Minibinder swaps against a JAB domain-containing protein

The target is a bacterial JAB domain-containing protein.

Target sequence: MSKQEVCLLIGRDETVLWCDASDSPVLLPDSRARWEAIWRWRHELVEVAHSHPEGPLGFSSEDETTMAALTQALGRAPRFSVVAPEGMVARVEGQDVHVPDEPWWTEPLREASGMCPAGRPLSSGDATAPSSPRGAGP

Starting binder sequence: MEKLKEIVRRFKNGELTPKELNRASVIVILKALASSGEEASFLADYFPKLREEYEEEFEEERRRNQ

In silico complex, binder last:
Amino acid sequence: MSKQEVCLLIGRDETVLWCDASDSPVLLPDSRARWEAIWRWRHELVEVAHSHPEGPLGFSSEDETTMAALTQALGRAPRFSVVAPEGMVARVEGQDVHVPDEPWWTEPLREASGMCPAGRPLSSGDATAPSSPRGAGP
Amino acid sequence: MEKLKEIVRRFKNGELTPKELNRASVIVILKALASSGEEASFLADYFPKLREEYEEEFEEERRRNQ
């Protein structure tokens, strides 16, 4: 199992409140634990992020249904986002926007989802990309 | 799991901020998920336990946001 969709629940200050993984390509319907986590953290939930390890960079029709249901259940819309190998898109007030300054958690999210560019050797442990604190933190 | 216990220990000793605790924990957990889940059972309990460690901070923050 080399690729999987990973879901993150994000609170204030880019704090991760919950994470899990699923073989399912949709945000939510199969996981009672994920639903309970969303409800538990509903007052702190800022963003629901999930990965599309093979793309596309965008929201599916299943994602649309799930986002609508979550918005109705919560009484407000958190930020929704998709992370794919080529980038990150967020849904904010009905508009999809590209997110060029990705939060710190997208890198471990991509790794957990199996988003290794094809043809890369498995030596990334040695070349742990030195996080440069001088520029923009990834 | 040993890595998560060490991270929590450092936090309790004042060596990590809450943000550092969260980031380090997430990196460890997501790497475990990437390796197909020897620690999956701990993931189900980890975030609820983390909430218990922060219970006072969460309640204080909620009251301040009133």
């Amino acid at each position: 199992m080399s690729k999987q969709e990973v879901c993150l629940l994000i609170g204030r200050d880019e704090t991760v409140l919950w994470c899990d993984a699923s073989d399912s390509p949709v945000l939510l319907p199969d996981s009672r634990a994920r639903w309970e986590a969303i409800w538990r953290w509903r007052h702190e939930l800022v963003e629901v992020a999930h990965s599309h390890p093979e793309g596309p960079l965008g929201f599916s029709s299943e994602d649309e249904t799930t986002m609508a249901a979550l918005t109705q259940a919560l009484g407000r819309a958190p930020r929704f986002s998709v992370v794919a190998p080529e980038g990150m898109v967020a849904r904010v007030e009905g508009q999809d926007v590209h997110v060029p300054d990705e939060p710190w958690w997208t890198e471990p999210l991509r790794e957990a989802s199996g988003m290794c560019p094809a043809g890369r050797p498995l030596s990334s442990g040695d070349a742990t990309a030195p996080s440069s604190p001088r520029g923009a933190g990834p | 799991m040993e890595k998560l216990k060490e991270i929590v220990r450092r936090f309790k000793n004042g060596e990590l901020t809450p943000k550092e605790l969260n980031r380090a924990s997430v990196i460890v957990i997501l790497k475990a998920l990437a390796s197909s889940g020897e620690e999956a059972s701990f993931l189900a309990d980890y975030f609820p336990k983390l909430r218990e460690e922060y219970e006072e901070e969460f309640e204080e923050e909620r009251r301040r946001n009133q």

All structures and changes in binding described here are computed predictions, not measurements.

1. The first design swaps arginine 23 to leucine in the binder's second helix, where the arginine rests against target Trp104. As a result, predicted affinity decreases, and the starting binder remains the parent, the best design so far on which the next swap is made. The variant cannot be placed reliably on the target. Arginine's long chain and flat, charged tip may suit the tryptophan ring better than a branched leucine does.

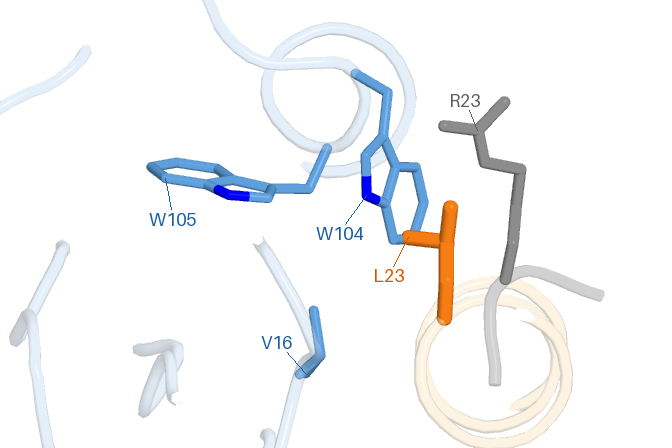
Arginine 23 to leucine, superposed near target Val16, Trp104 and Trp105, with the old side chain gray, the new one orange and target residues blue. Dashes in these pictures mark polar contacts in a single prediction; the text goes by what most predictions agree on, which may be fewer bonds.

2. Asparagine 22 to leucine replaces a second-helix residue that touches target Thr15 and hydrogen-bonds to the backbone of target Val16. Carrying this swap, the binder is predicted to bind worse than the parent, which stays. No dependable binding arrangement emerges. Leucine's side chain cannot form hydrogen bonds, so the swap probably removes a polar anchor on the target's strand.

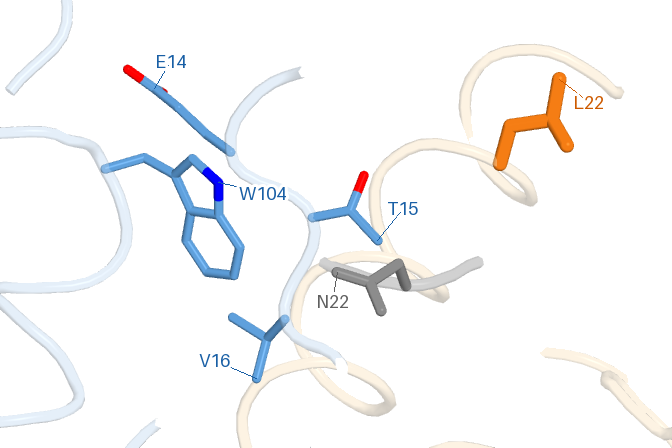
Asparagine 22 to leucine, superposed near target Glu14, Thr15, Val16 and Trp104.

3. Proline 48 to alanine alters the binder's third helix, where the proline only grazes target Trp18 and Arg40. The variant's modelled grip is tighter than before, and it becomes the parent. Ala48 sits against target Trp41. Alanine also restores the backbone amide hydrogen that proline lacks, so a more regular helix may contribute.

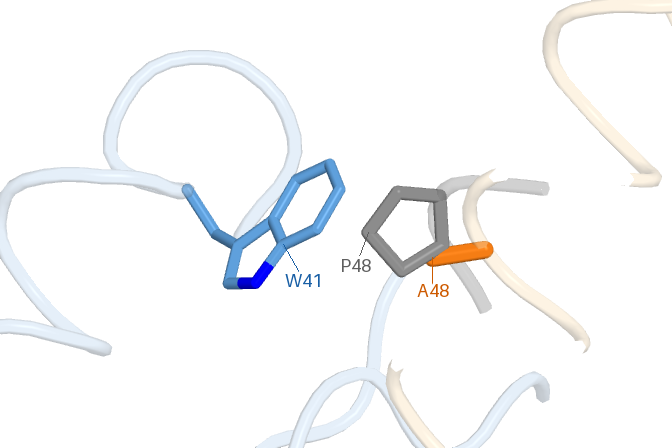
Proline 48 to alanine, superposed near target Trp41.

4. Arginine 51 to valine shortens a third-helix side chain that lies against target Thr15. For this swap, predicted binding is far lower, and the parent is kept. The variant's position is too uncertain to assign contacts. This parent may depend on arginine's reach or on its greater tendency to form a helix.

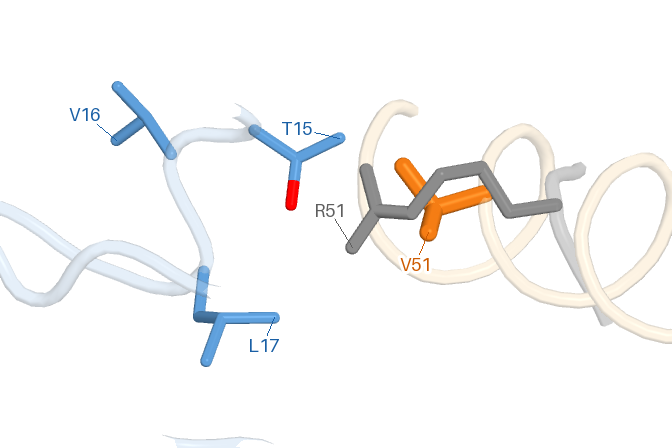
Arginine 51 to valine, superposed near target Thr15, Val16 and Leu17.

5. Arginine 62 to tyrosine falls near the end of the third helix, where the arginine forms a salt bridge with target Asp13 but also presses against the like-charged target Arg12. Following the swap, the complex shows improved computed binding, and Tyr62 is carried forward. The tyrosine lies against target Arg12, which gains a salt bridge with binder Glu59. Binder Lys19 and Ala48 also pick up contacts with target Asp13 and Trp18, respectively. A neutral ring likely preserves the packing while relieving charge repulsion.

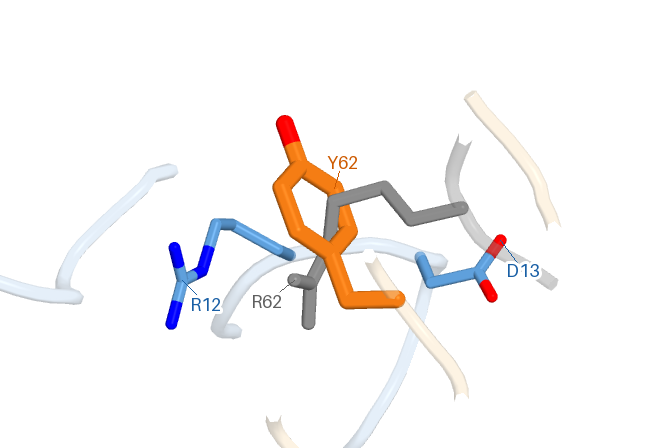
Arginine 62 to tyrosine, beside target Arg12 and Asp13.

6. Leucine 33 to phenylalanine enlarges a second-helix residue whose backbone hydrogen-bonds to target Gln4. Predicted affinity roughly holds, and the parent stays. Phe33 keeps that bond and reaches target Asp20, Ala21 and Ala112, while binder Glu59 loses its salt bridge with target Arg12. The gain and the loss may offset each other.

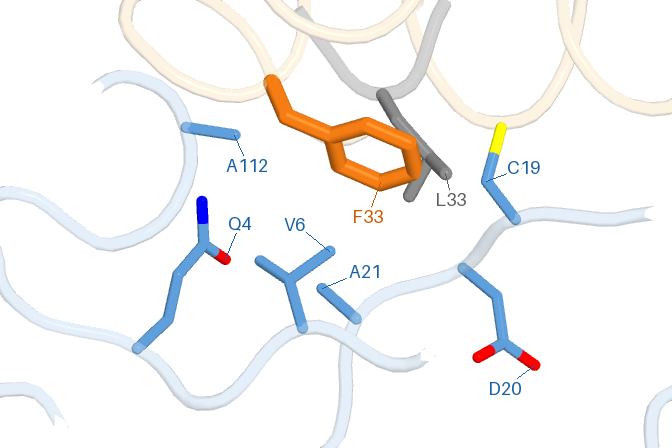
Leucine 33 to phenylalanine, among target Gln4, Val6, Cys19, Asp20, Ala21 and Ala112.

7. Glutamate 52 to aspartate shortens a third-helix residue that forms a salt bridge with target Arg40. With this swap, the binder is expected to bind far worse than the parent, and the design is dropped. Asp52 still makes the salt bridge, so the contacts do not explain the loss. Aspartate's poorer fit to helical structure is one possible cause.

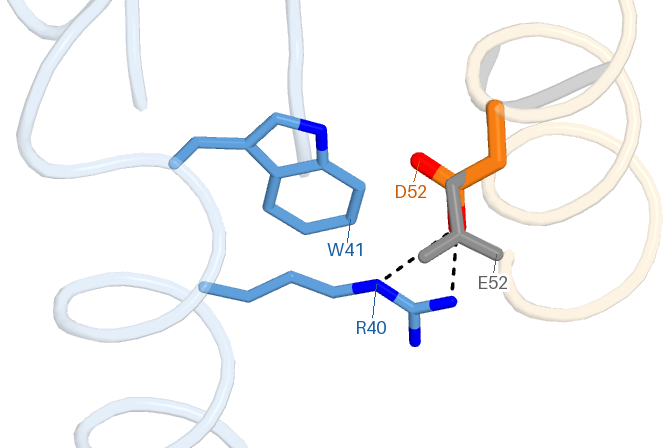
Glutamate 52 to aspartate, beside target Arg40 and Trp41.

8. Serine 36 to glycine changes a binder loop residue with no lasting contact to the target. The variant's predicted grip is about as tight as before, so the parent keeps serine. Gly36 does not engage the target consistently either, which probably explains the indifference.

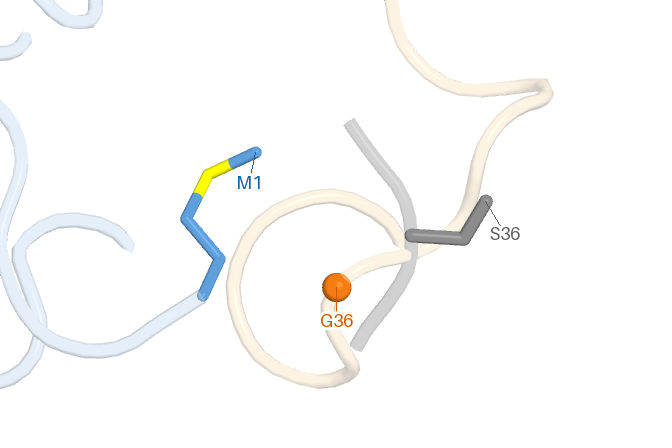
Serine 36 to glycine, superposed and shown with target Met1.

9. Isoleucine 29 to valine trims a second-helix side chain that touches target Cys19. Computed binding to the target is higher, and this design becomes the parent. Val29 still touches Cys19; binder Ala34 now meets target Met1, and the bridge from binder Glu59 to target Arg12 is lost. The smaller side chain may let the helix settle more comfortably, though the contacts give no clear cause.

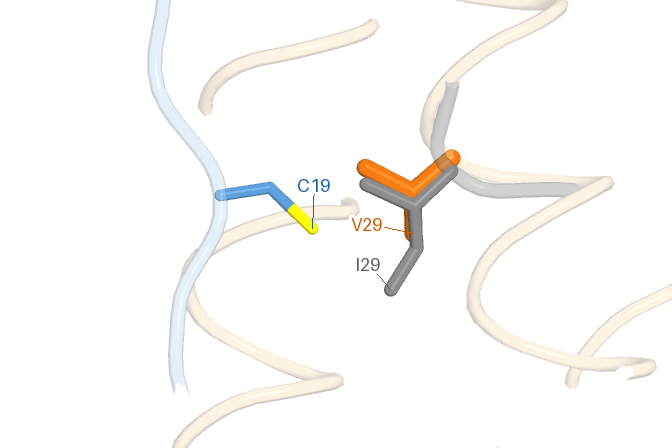
Isoleucine 29 to valine, beside target Cys19.

10. Tyrosine 62 to arginine restores the starting residue where the binder's ring lies against target Arg12. Following the swap, the modelled complex shows greatly impaired binding, so Tyr62 stays. Arg62 regains its salt bridge with target Asp13 but again brings positive charge close to Arg12. Binder Lys19 loses its packing and salt bridge with Asp13, and binder Leu30 parts from target Cys19. Together with design 5, this suggests that the repulsion outweighs the recovered bridge.

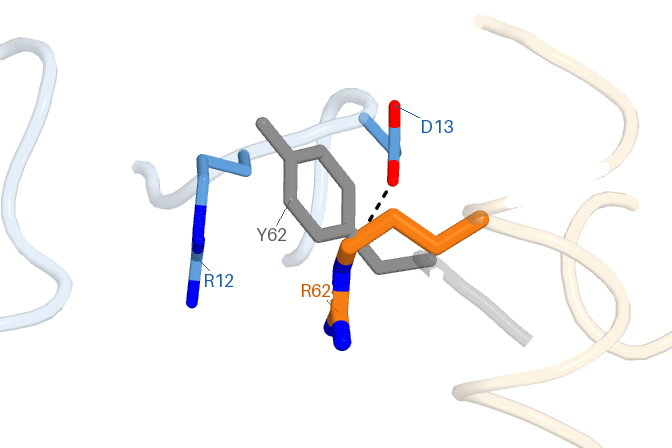
Tyrosine 62 to arginine, beside target Arg12 and Asp13.

11. Valine 26 to alanine shrinks a second-helix residue that contacts target Val16 and Trp104. Predicted affinity stays about level, and the parent is unchanged. Ala26 touches only Val16, but binder Ile27 now meets Trp104 and binder Phe47 meets target Leu17. Those contacts may compensate for the smaller side chain.

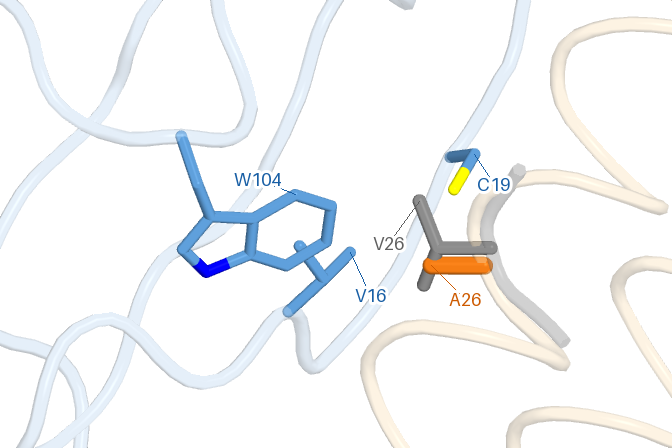
Valine 26 to alanine, near target Val16, Cys19 and Trp104.

12. Leucine 33 to phenylalanine is now made on the Val29 parent, where the leucine touches target Ala21 and bonds through its backbone to target Gln4. Carrying the swap, the binder is predicted to bind better than the parent and replaces it. Phe33 keeps the bond and spreads across target Cys19, Asp20, Ala21 and Ala112, while binder Glu59 regains its bridge with target Arg12. Only Val29 distinguishes this from design 6, so the smaller residue one helical turn away may make room for the ring.

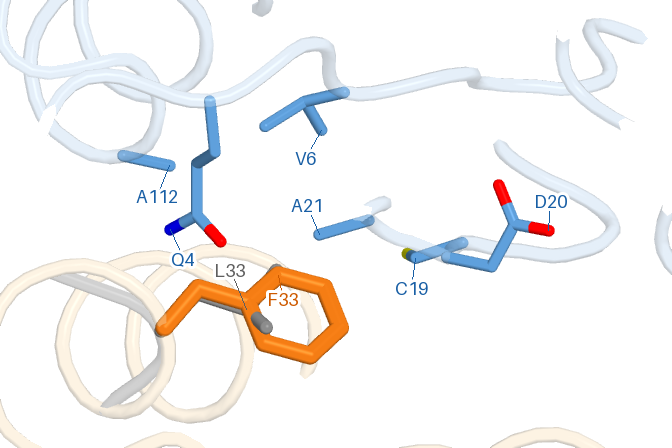
Leucine 33 to phenylalanine, among target Gln4, Val6, Cys19, Asp20, Ala21 and Ala112.

13. Leucine 30 to valine shortens a second-helix side chain nestled among target Leu8, Cys19, Pro108 and Ala112. The variant's computed grip is far looser than before, and Leu30 stays. No trustworthy placement on the target is found. Valine is probably too short to fill this hydrophobic pocket between the target's strands and helix.

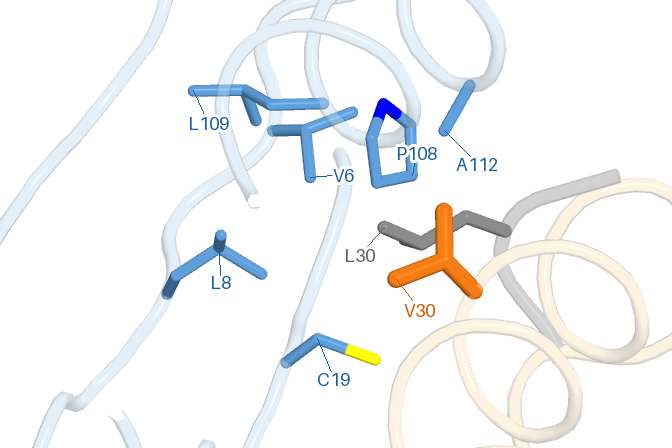
Leucine 30 to valine, among target Val6, Leu8, Cys19, Pro108, Leu109 and Ala112.

14. Alanine 44 to phenylalanine puts a ring on the third helix, where the alanine just brushes target Cys19. For this swap, predicted binding is far lower, and the parent stands. Phe44 contacts target Trp18 and Cys19, but its bulk may keep the helix from seating properly.

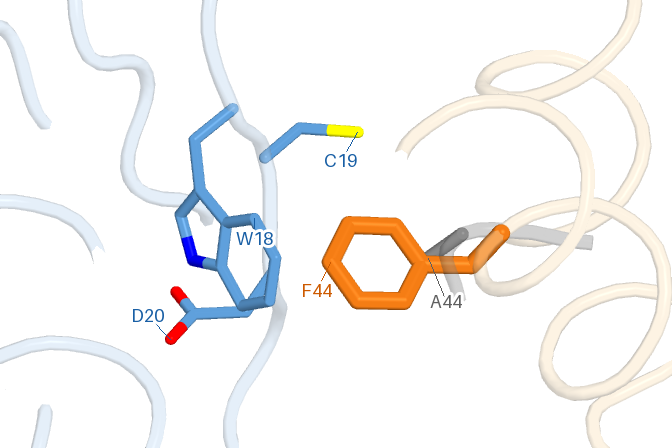
Alanine 44 to phenylalanine, beside target Trp18, Cys19 and Asp20.

15. Alanine 44 to methionine puts a flexible chain at the same point of light contact with target Cys19. The complex shows impaired predicted binding, so Ala44 stays. Met44 reaches target Trp18, Cys19 and Asp20, but binder Phe47 loses target Val16 and Cys19, and binder Arg51 loses target Leu17. Both larger residues seem to crowd this spot, with the pliable methionine doing less harm.

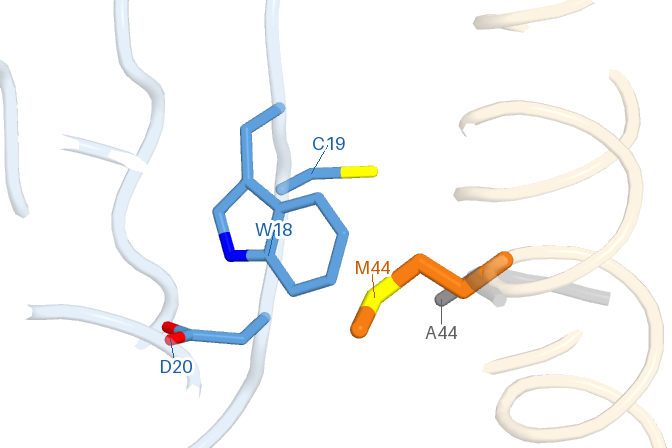
Alanine 44 to methionine, beside target Trp18, Cys19 and Asp20.

16. Glutamate 52 to methionine removes the charge from a binder residue that pairs with target Arg40 and touches target Trp41. Modelled affinity roughly holds, and the swap is not adopted. Met52 lies against both residues without a salt bridge. Given the aspartate result, length or helix preference may matter more here than charge.

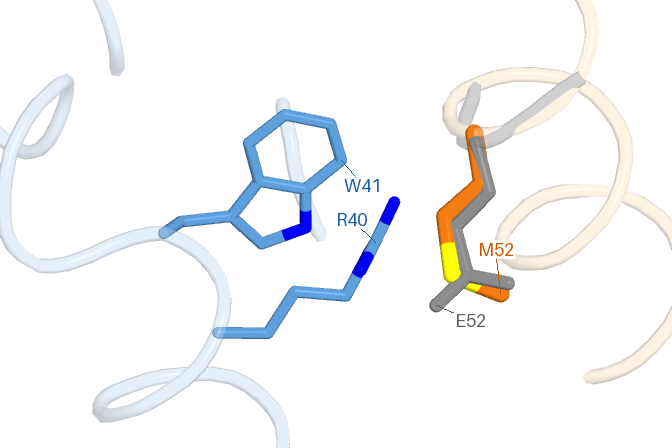
Glutamate 52 to methionine, beside target Arg40 and Trp41.

17. Arginine 51 to valine is repeated on the current parent, where the arginine touches target Leu17 and Trp41 and forms a salt bridge with target Glu44. With valine, the binder is predicted to bind better, and it becomes the parent. Val51 keeps the Leu17 and Trp41 contacts; binder Tyr62 also reaches target Asp13, while binder Glu52 loses its bridge with target Arg40. In the parent of design 4, position 51 touched target Thr15 instead. The intervening swaps may together have moved it into hydrophobic surroundings that suit valine.

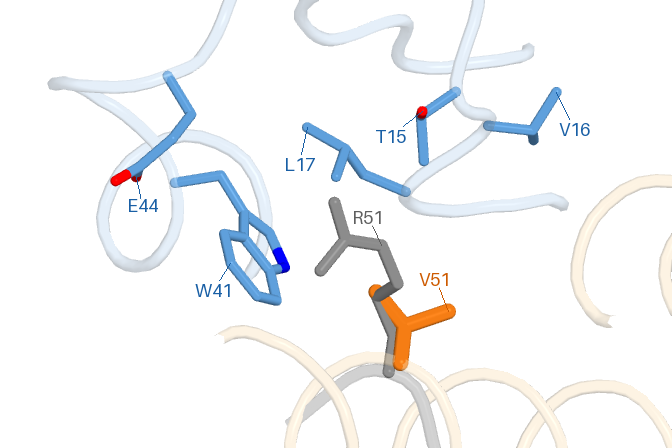
Arginine 51 to valine, near target Thr15, Val16, Leu17, Trp41 and Glu44.

18. Glutamate 59 to isoleucine replaces the third-helix residue that forms a salt bridge with target Arg12. The variant's predicted grip is far looser than before, and the parent is kept. Ile59 contacts target Trp41 and Glu44 instead, while binder Ile27, Val29 and Glu52 lose target Pro108, Cys19 and Trp41, respectively. Removing the charge pair probably lets the binder shift across the surface.

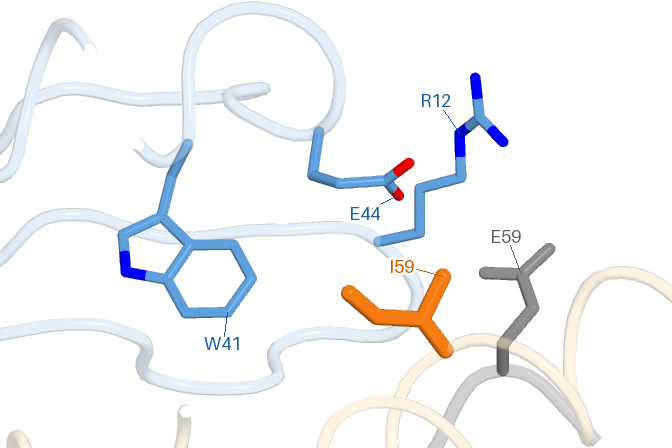
Glutamate 59 to isoleucine, near target Arg12, Trp41 and Glu44.

The best overall is design 17, which carries Val29, Phe33, Ala48, Val51 and Tyr62. It is predicted to bind far better than the starting binder, and its interface is modelled with confidence.

Final binder sequence: MEKLKEIVRRFKNGELTPKELNRASVIVVLKAFASSGEEASFLADYFAKLVEEYEEEFEEEYRRNQ

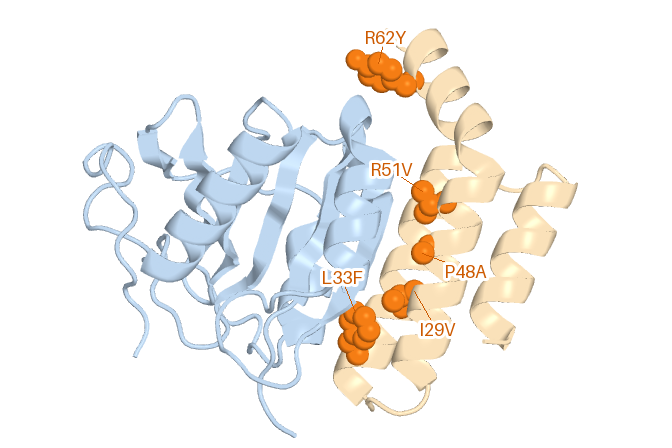
The whole final complex, with the target pale blue, the binder pale orange and side chains that differ from the start as orange spheres.

On the binder's second helix, the predictions favor Asn22 for its hydrogen bond to the target Val16 backbone, Arg23 against target Trp104, and Leu30 in the pocket of target Leu8, Cys19, Pro108 and Ala112. An aromatic Phe33 helps when paired with the compact Val29. On the third helix, they favor small residues at 44 and 48, with acidic Glu59 and neutral, aromatic Tyr62 around target Arg12. Valine suits position 51 once it faces target Leu17 and Trp41.

The binder tolerates alanine at 26, glycine at 36 and methionine at 52 without predicted gain. The predictions argue against leucine at 22 or 23, a shorter residue at 30, bulk at 44, proline at 48, aspartate at 52, isoleucine at 59 and positive charge at 62.